# An antibody Fv against a STAS/SEC14 domain-containing protein

Target, a STAS/SEC14 domain-containing protein from Halorientalis: MVLEVYAESEAYTLGWDPELEAVVLEWQTTPDGESFRAGQEALLSLVEERTATKILADCRAFESFPDETEWLREDWSPRFLATNVEYGAYIYPEDRVAQFELDRMGRIDSDIPLEQLFAEDLPEARAWLRAK

Starting Fv, with heavy chain (HC) and light chain (LC) each numbered sequentially: VH: EVQLQESGPSLVKPSQTLSLTCSVTGDLITSGSWSWIRKFPGNKLEYMGYINRFAHTDYHPSLKSRISITRDTSKNQHYLQLSSVTTEDTATYYCANGFFDYWGEGTLVTVSA VL: DIVLTQSPATLSVTPGDSVSLSCRASQSVSSFLHWYQQKSHESPRLLIKYAKILVSGIPSRFSGSGSGTDFTLSINSVETEDFGMYFCQQDATPLMTFGGGTKLEIK

The two are predicted to dock like this:
């Protein structure tokens, strides 16, 4: 995967994948709450800058998710849903507790306008996004 | 709309294996996760375990040696097996989606000699 | 195991009364606390998710509050259809647990 890197920290790499035409957020480690919010904000900024319709989030490094559920639901998600993103692929963490926490974030809600894939690995996620 | 329906025997003898089927309509079982919960006499609810979209399972520690949750994607069904039952396993058994937003109708299983 | 303790065990009221049901967790569950109603011979029905979010289709007389370890389900002006069992449930950890329930019954 060749990324045009836009932001990078100890916790994440954010870039544009010109082959997929997708914004890619790759988590390098389990973030704390501040780092998690920073990565999510950077994702929004690049999605808006590129008018992106696709995102890829790589969560393989997560051992847990920070407790930012209220912030995500009440602050971040409304802004994200106002973007042009139509497709999101999420690569499952390897840690089983983190898998549970990711599944919990995706509880059934019929109001989400985004088509999502929860993938086991990068090739699956890329193939799905390429077909979109 | 997603619907879930439990089926299986209502009476099982001690030491036998309890086997139940959850039939899912309105969605594919590969698109989410699915759970089993039971309600004992006296209104105590117990989460038993789940199976996720990749067929990975997680079980209540007290049941881990006796429980198996499996699925058949071609029939859009998932299954509960609980081995070596005793009268303490008498309960109403529910299947639900993974985080209990939707529940089946439930089926009473009595374990009696 | 995270133990959820509901109180009172039984609450006897007249239709029109307003009531509050308590759920206390043995350790913080943050906002990962949900409320269910179960009437006789029915399956549980989700009322409130994430402590305070009313589920679509549930009457606005139901509300939830709390965070961490102490949670409350409130019913403003109880209707006859509200009598039954109420359970809290946490999914803060993979070993998900339920409270012992509160029975709401007619006085």
């Amino acid at each position: 995967m060749v990324l045009e890197v836009y932001a990078e920290s100890e916790a994440y790499t954010l870039g544009w994948d010109p082959e997929l035409e997708a914004v890619v957020l790759e988590w390098q480690t389990t973030p704390d709450g501040e780092s998690f919010r920073a990565g999510q904000e950077a994702l929004l900024s690049l999605v808006e800058e590129r008018t992106a319709t696709k995102i890829l989030a790589d969560c393989r490094a997560f051992e847990s998710f920070p407790d930012e559920t209220e912030w995500l639901r009440e602050d971040w998600s409304p802004r994200f849903l106002a973007t042009n993103v139509e497709y999101g692929a999420y690569i499952y963490p390897e840690d089983r507790v983190a898998q549970f926490e990711l599944d919990r974030m995706g509880r059934i809600d019929s109001d989400i306008p985004l088509e999502q894939l929860f993938a086991e690995d990068l090739p699956e996620a890329r193939a799905w996004l390429r077909a979109k | 709309e997603v619907q879930l329906q439990e089926s299986g025997p209502s009476l099982v003898k001690p030491s036998q294996t309890l086997s139940l089927t959850c039939s899912v309509t309105g969605d594919l079982i590969t698109s989410g996760s699915w759970s089993w919960i039971r309600k004992f006499p006296g209104n105590k609810l117990e989460y038993m375990g789940y199976i996720n979209r990749f067929a990975h399972t997680d079980y209540h520690p007290s049941l881990k040696s006796r429980i198996s949750i499996t699925r058949d994607t071609s029939k859009n069904q998932h299954y509960l097996q609980l081995s070596s039952v005793t009268t303490e396993d008498t309960a109403t058994y529910y299947c639900a989606n993974g985080f209990f937003d939707y529940w089946g109708e439930g089926t009473l299983v009595t374990v009696s000699a | 195991d995270i133990v959820l303790t509901q109180s009172p065990a039984t609450l006897s009221v007249t239709p029109g009364d307003s009531v509050s049901l308590s759920c206390r967790a043995s350790q913080s569950v943050s906002s990962f606390l949900h409320w269910y109603q179960q009437k006789s011979h029915e399956s549980p029905r989700l009322l409130i998710k994430y402590a305070k979010i009313l589920v679509s289709g549930i009457p606005s007389r139901f509300s939830g509050s709390g965070s961490g370890t102490d949670f409350t389900l409130s019913i403003n002006s109880v209707e006859t259809e509200d009598f039954g069992m109420y359970f809290c449930q946490q999914d803060a950890t993979p070993l998900m647990t339920f409270g012992g329930g509160t029975k709401l019954e007619i006085k």

All structures and outcomes here come from a prediction model, not from measurement, and real binding may differ.

## HC Phe54Ile

Provided HC Phe54Ile is present, the binder's predicted hold on the target tightens. In CDR-H2, the phenylalanine lies against target Tyr92, Ala119 and Glu120. Isoleucine gives up Ala119, but HC Arg53 now meets target Tyr92, and HC Asn52 hydrogen-bonds to target Gln99. The smaller, branched side chain may let its neighbours settle closer. This design becomes the parent sequence.

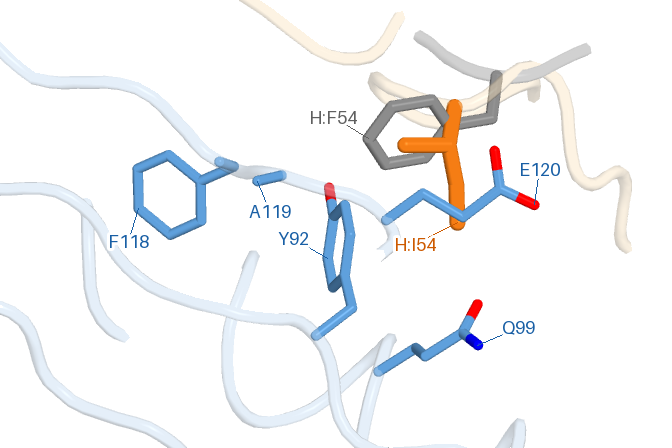
HC Phe54Ile near target Tyr92, Ala119 and Glu120, with the old side chain gray, the new one orange and target residues blue. These views use one predicted model apiece and draw its polar contacts as dashes; the text counts only contacts that most of the models share.

## HC Arg53Ile

HC Arg53Ile leaves the modelled hold looser than that of the parent sequence. This CDR-H2 arginine rests on target Tyr92 and Phe118, makes a backbone hydrogen bond with Tyr92 and pairs with Asp103. Isoleucine keeps only Phe118, probably for lack of reach and polar groups. Arginine stays.

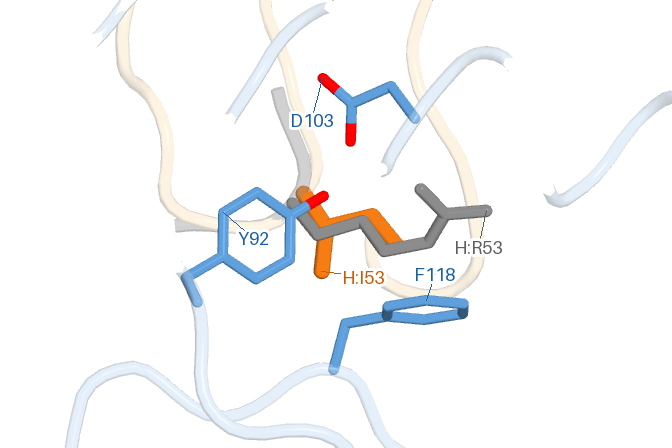
HC Arg53Ile with target Tyr92, Asp103 and Phe118.

## LC Asp91Thr

With LC Asp91Thr, the predicted hold is essentially unchanged. Threonine at this CDR-L3 position keeps the backbone hydrogen bond with target Arg104, but loses the packing there and the salt bridge to target Arg107. HC Tyr50 and Asn52 gain contacts with target Asp103, which may compensate. The mutation is not carried forward.

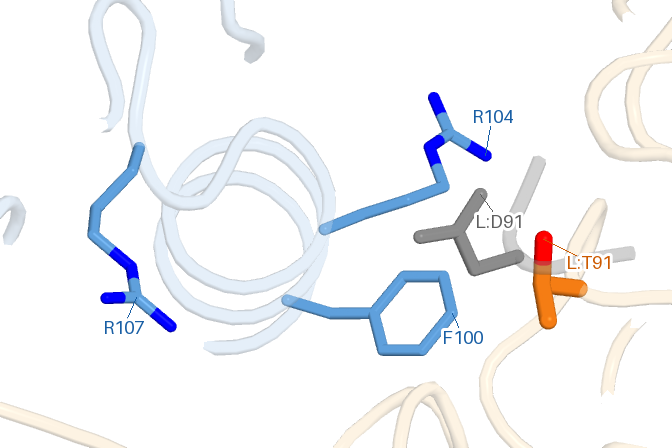
LC Asp91Thr with target Phe100, Arg104 and Arg107.

## HC Asp101Glu

When HC Asp101Glu is introduced into the parent sequence, computed binding holds steady. The longer CDR-H3 acid still touches target Arg107 but no longer forms a salt bridge, while HC Tyr50 and Asn52 again engage target Asp103. This ion pair appears dispensable. The parent sequence is unchanged.

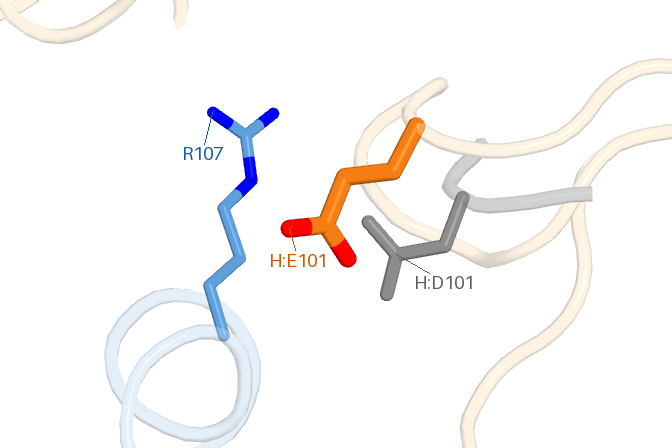
HC Asp101Glu beside target Arg107.

## LC Asp91Ser and LC Thr93Ile

If you make LC Asp91Ser and LC Thr93Ile, predicted binding goes up. Serine retains the backbone hydrogen bond with target Arg104, and position 93, also in CDR-L3, only grazes target Phe100 before and after. Target Arg107 loses LC Asp91 as a partner and gains HC Asp27. Target Asp103 trades HC Arg53 for HC Tyr50 and Asn52.

The benefit may lie in this rearrangement, though neither mutation can be credited alone. Both join HC Ile54 in the new parent sequence.

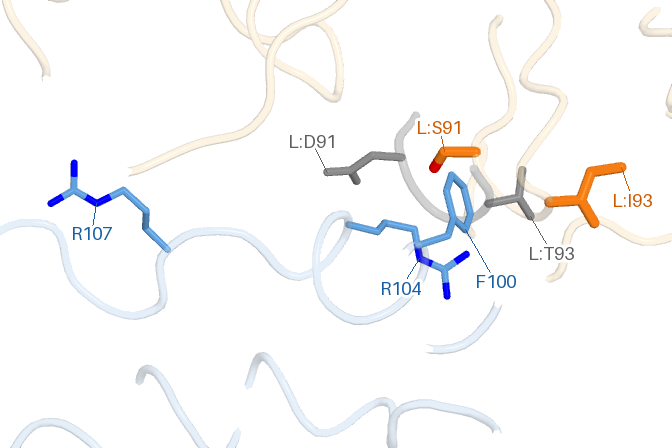
LC Asp91Ser and LC Thr93Ile with target Phe100, Arg104 and Arg107.

## HC Ile54Val and LC Ile93Met

Provided HC Ile54Val and LC Ile93Met are present, the hold is expected to loosen greatly. In the current parent sequence, HC Ile54 spans target Tyr92, Phe118, Ala119 and Glu120. Valine, a carbon shorter, misses Phe118, while methionine remains marginal to target Phe100. The salt bridge from HC Asp27 to target Arg107 also goes. Poorer filling at 54 is a plausible contributor, and the pair is dropped.

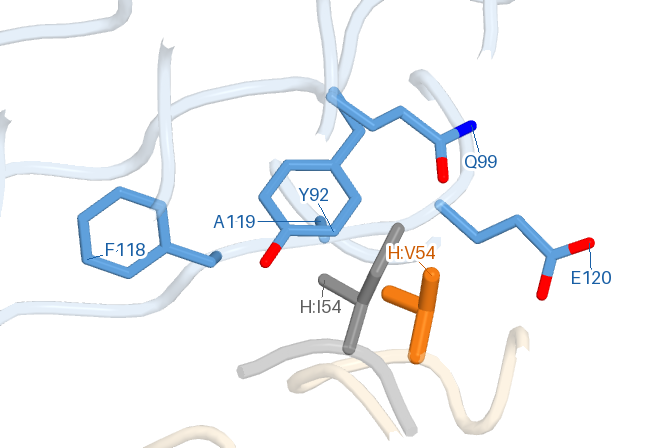
HC Ile54Val with target Tyr92, Phe118, Ala119 and Glu120.

## HC Thr30Met and HC Ile54Val

HC Thr30Met with HC Ile54Val leaves the predicted hold far looser. The CDR-H1 threonine brushes target Phe118, whereas methionine finds no lasting contact. Valine again misses Phe118, and HC Asp27 again loses target Arg107. The repetition casts suspicion on valine without isolating it. Neither mutation is kept.

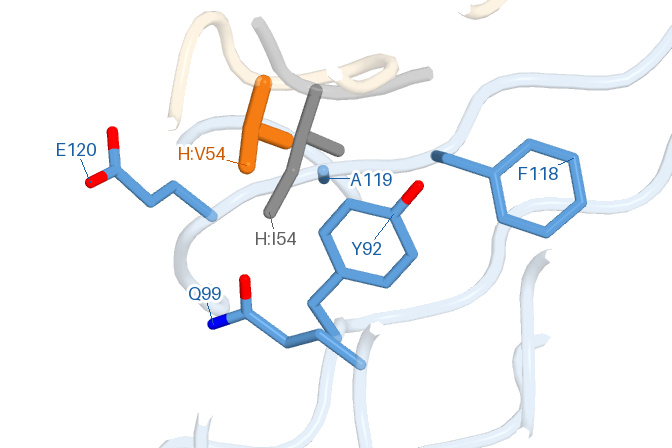
HC Ile54Val with target Tyr92, Gln99 and Phe118.

## HC Ile54Met and LC Pro94Met

With HC Ile54Met and LC Pro94Met, the modelled hold loosens sharply. HC Met54 loses target Phe118 and Ala119, and the CDR-L3 methionine touches target Val97 where proline lay on Phe100. The binder shifts, and HC Tyr50 lets go of target Asp103. Flexible side chains may define these surfaces less well than a branched one and a rigid ring. The parent sequence stands.

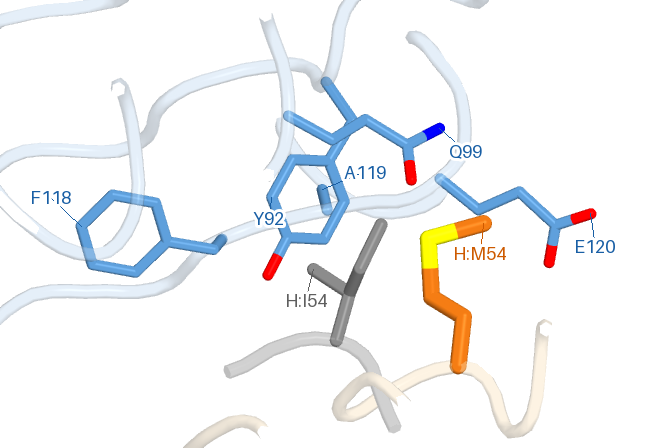
HC Ile54Met with target Tyr92, Phe118, Ala119 and Glu120.

## HC Ile54Phe and HC His56Asp

When HC Ile54Phe and HC His56Asp are introduced, predicted binding declines steeply. In the parent sequence, His56 of CDR-H2 lies against target Arg96 and Glu120 and hydrogen-bonds to Gln99 and Glu120. The variant cannot be placed reliably, so its contacts are unknown. Aspartate might repel target Glu120, but the added bulk at 54 could matter too. Both are discarded.

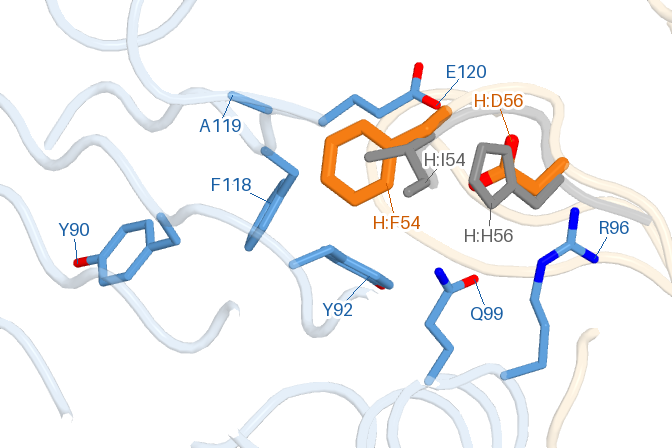
HC Ile54Phe and HC His56Asp, laid onto the earlier design's pose, with target Tyr92, Arg96, Gln99 and Glu120.

## HC Ile54Phe and LC Phe32Tyr

If you make HC Ile54Phe and LC Phe32Tyr, computed binding goes down a long way. Phenylalanine touches the same target residues as isoleucine. The CDR-L1 tyrosine keeps target Arg104 and adds a hydrogen bond to target Asp67. However, HC Tyr50 and Asn52 lose their hydrogen bonds to target Asp103, which may outweigh that addition. The pair is not retained.

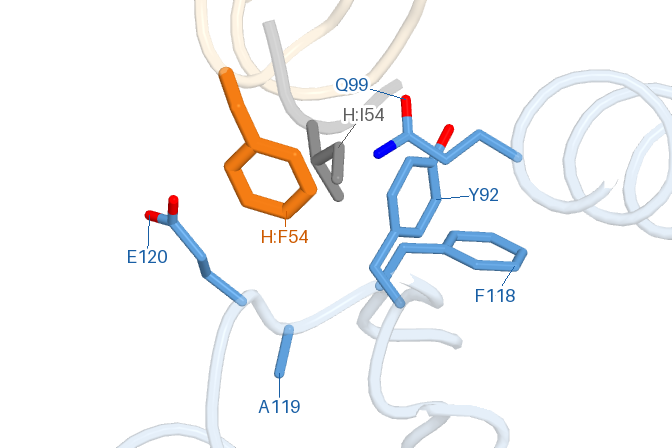
HC Ile54Phe with target Tyr92, Phe118, Ala119 and Glu120.

## HC Phe99Gly and LC Ala92Val

Provided HC Phe99Gly and LC Ala92Val are present, the predicted hold loosens greatly. The CDR-H3 ring sits against Phe100, Asp103 and Arg104 on a target helix, and glycine preserves none of this packing. Valine in CDR-L3 keeps the backbone hydrogen bond with target Arg104. The missing ring is the likelier cause, although it is not tested alone. The parent sequence stays.

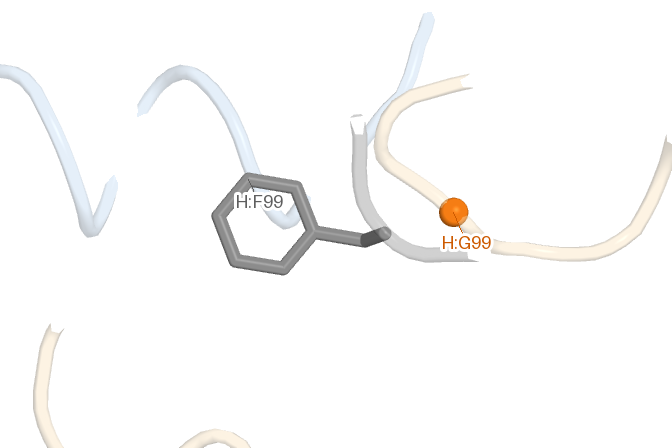
HC Phe99Gly, with the old binder laid onto the new pose and no target residue close enough to draw.

## LC Phe32Tyr and LC Ser91Asp

LC Phe32Tyr with LC Ser91Asp leaves the modelled hold looser. Where phenylalanine simply rests on target Arg104, tyrosine adds hydrogen bonds to target Asp67, Thr69 and Arg104. Aspartate adds packing on Arg104 without recovering its old salt bridge to target Arg107. These richer contacts do not explain the decline. Neither mutation is adopted.

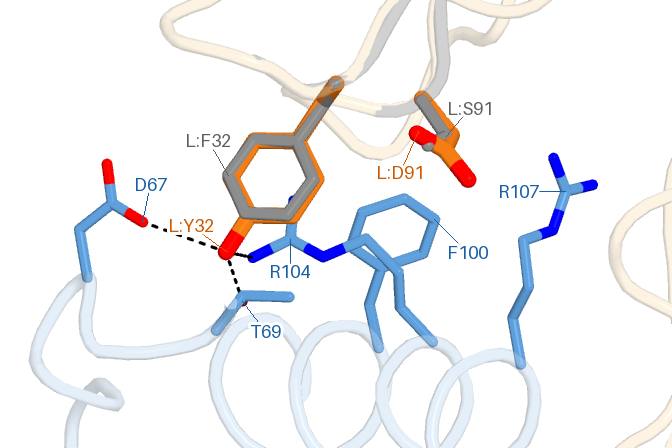
LC Phe32Tyr and LC Ser91Asp, with the old binder laid onto the new pose, near target Asp67, Thr69, Arg104 and Arg107.

## HC Arg53Lys and LC Ala92Pro

With HC Arg53Lys and LC Ala92Pro, the predicted hold becomes much looser. Lysine, like isoleucine earlier, keeps target Phe118 but loses Tyr92, suggesting that positive charge cannot substitute for arginine's flat, hydrogen-bonding tip. Proline loses the backbone hydrogen bond with target Arg104, perhaps by constraining CDR-L3, and the binder moves. Either change could be responsible, and both are dropped.

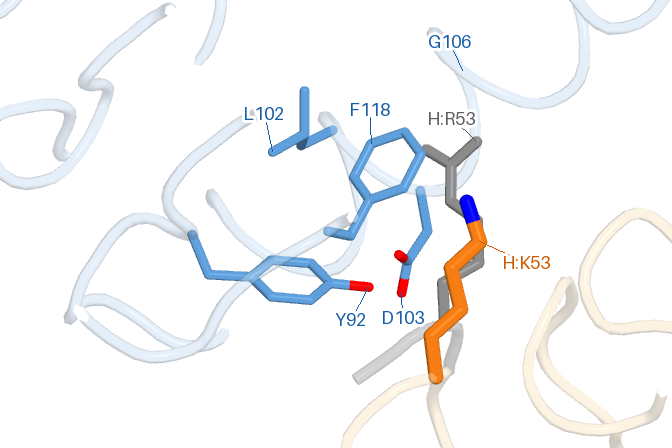
HC Arg53Lys with target Tyr92, Asp103 and Phe118.

## HC Ser33Trp

When HC Ser33Trp is introduced, computed binding declines markedly. This CDR-H1 serine hardly reaches target Asp103, whereas tryptophan hydrogen-bonds to it and presses on both it and target Phe100. Yet the binder shifts, HC Tyr50 loses its Phe100 contact and Asp103 hydrogen bond, and HC Asp27 releases target Arg107. The large ring seems to displace better contacts than it makes. Serine stays.

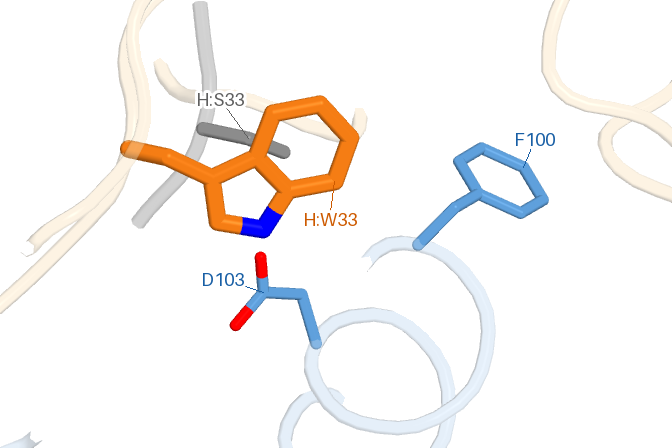
HC Ser33Trp with target Phe100 and Asp103.

## HC Tyr50Phe and LC Ile93Gly

If you make HC Tyr50Phe and LC Ile93Gly, predicted binding drops sharply. Without its hydroxyl, the CDR-H2 ring cannot hydrogen-bond to target Asp103, and it also leaves target Phe100. HC Asn52 loses Asp103 as well. Glycine remains peripheral, like the isoleucine it replaces, but may make CDR-L3 more mobile. The two effects cannot be separated, and the parent sequence stands.

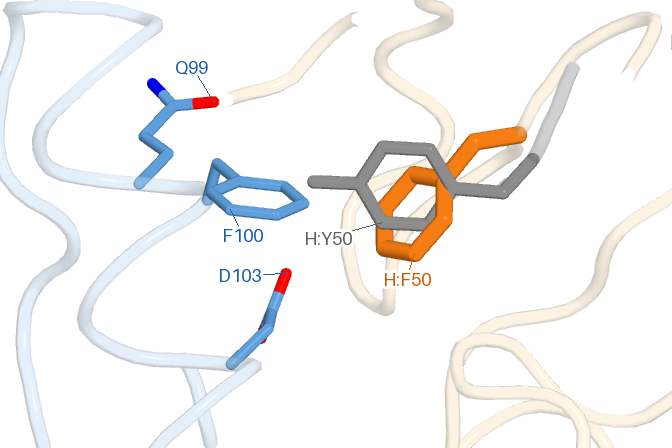
HC Tyr50Phe with target Gln99, Phe100 and Asp103.

## HC His56Arg and LC Tyr50Trp

Provided HC His56Arg and LC Tyr50Trp are present, the hold is expected to loosen. Arginine forms a salt bridge with target Glu120 but gives up histidine's contacts with target Arg96 and Gln99. In CDR-L2, a glancing contact with target Arg104 becomes one with target Arg73. The compact histidine may suit its mixed-charge surroundings better. Neither mutation is kept.

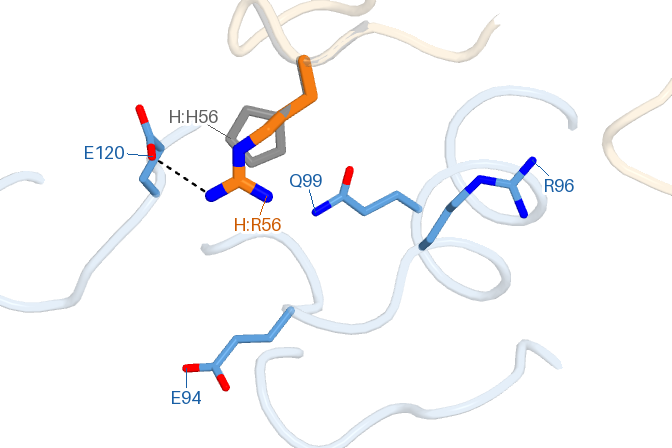
HC His56Arg with target Arg96, Gln99 and Glu120.

## HC Ile54Phe and LC Ile93Thr

HC Ile54Phe with LC Ile93Thr leaves the predicted hold far looser. Both restore starting residues. Phenylalanine loses target Phe118, while threonine, like isoleucine, just skims target Phe100. The binder shifts, HC Tyr50 and Asn52 lose contacts with target Asp103, and target Arg107 swaps HC Asp27 for HC Asp101. LC Ser91 by itself apparently cannot sustain the parent arrangement. The reversions are discarded.

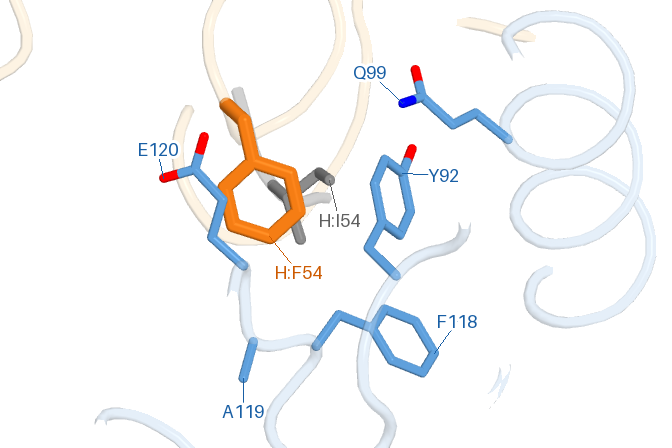
HC Ile54Phe with target Tyr92, Phe118, Ala119 and Glu120.

## The final sequence

The best design carries HC Phe54Ile, LC Asp91Ser and LC Thr93Ile. Its interface is modelled with confidence, and it is predicted to bind far better than the starting Fv.

Final sequence: VH: EVQLQESGPSLVKPSQTLSLTCSVTGDLITSGSWSWIRKFPGNKLEYMGYINRIAHTDYHPSLKSRISITRDTSKNQHYLQLSSVTTEDTATYYCANGFFDYWGEGTLVTVSA VL: DIVLTQSPATLSVTPGDSVSLSCRASQSVSSFLHWYQQKSHESPRLLIKYAKILVSGIPSRFSGSGSGTDFTLSINSVETEDFGMYFCQQSAIPLMTFGGGTKLEIK

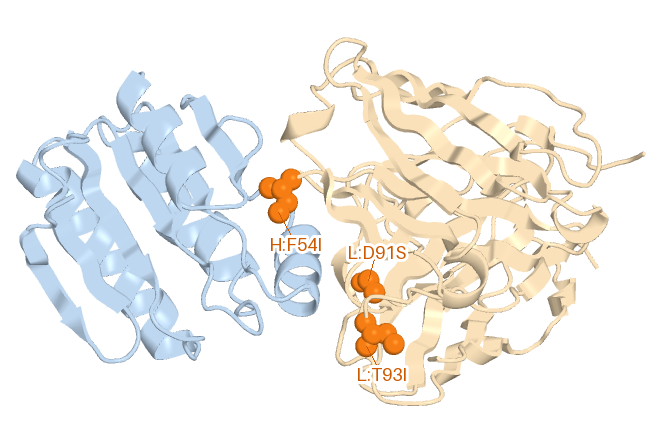
The final complex, with the target pale blue, the binder pale orange and side chains that differ from the start as orange spheres.

## What this target wants from a binder

At the target's Tyr92 and Phe118 to Glu120 patch, the predictions favor a medium, branched hydrophobe, HC Ile54, beside HC Arg53. They also favor the compact, polar HC His56 between target Arg96, Gln99 and Glu120.

Along the target helix bearing Phe100, Asp103 and Arg104, they favor aromatic rings at HC 50 and 99, with HC Tyr50 and Asn52 hydrogen-bonding to Asp103. LC Pro94 and Met96 cover Phe100, while LC Phe32 and backbone hydrogen bonds at LC 91 and 92 hold Arg104. Small, neutral LC Ser91 is favored together with LC Ile93, leaving target Arg107 to HC Asp27. Much of this rests on paired mutations, so individual contributions are uncertain.

The predictions argue against bulk at HC 33, replacing HC Arg53 or Ile54 and, more tentatively, removing the HC Phe99 ring or placing proline at LC 92. They give no support to adding a hydrogen bond or salt bridge at the expense of the existing fit.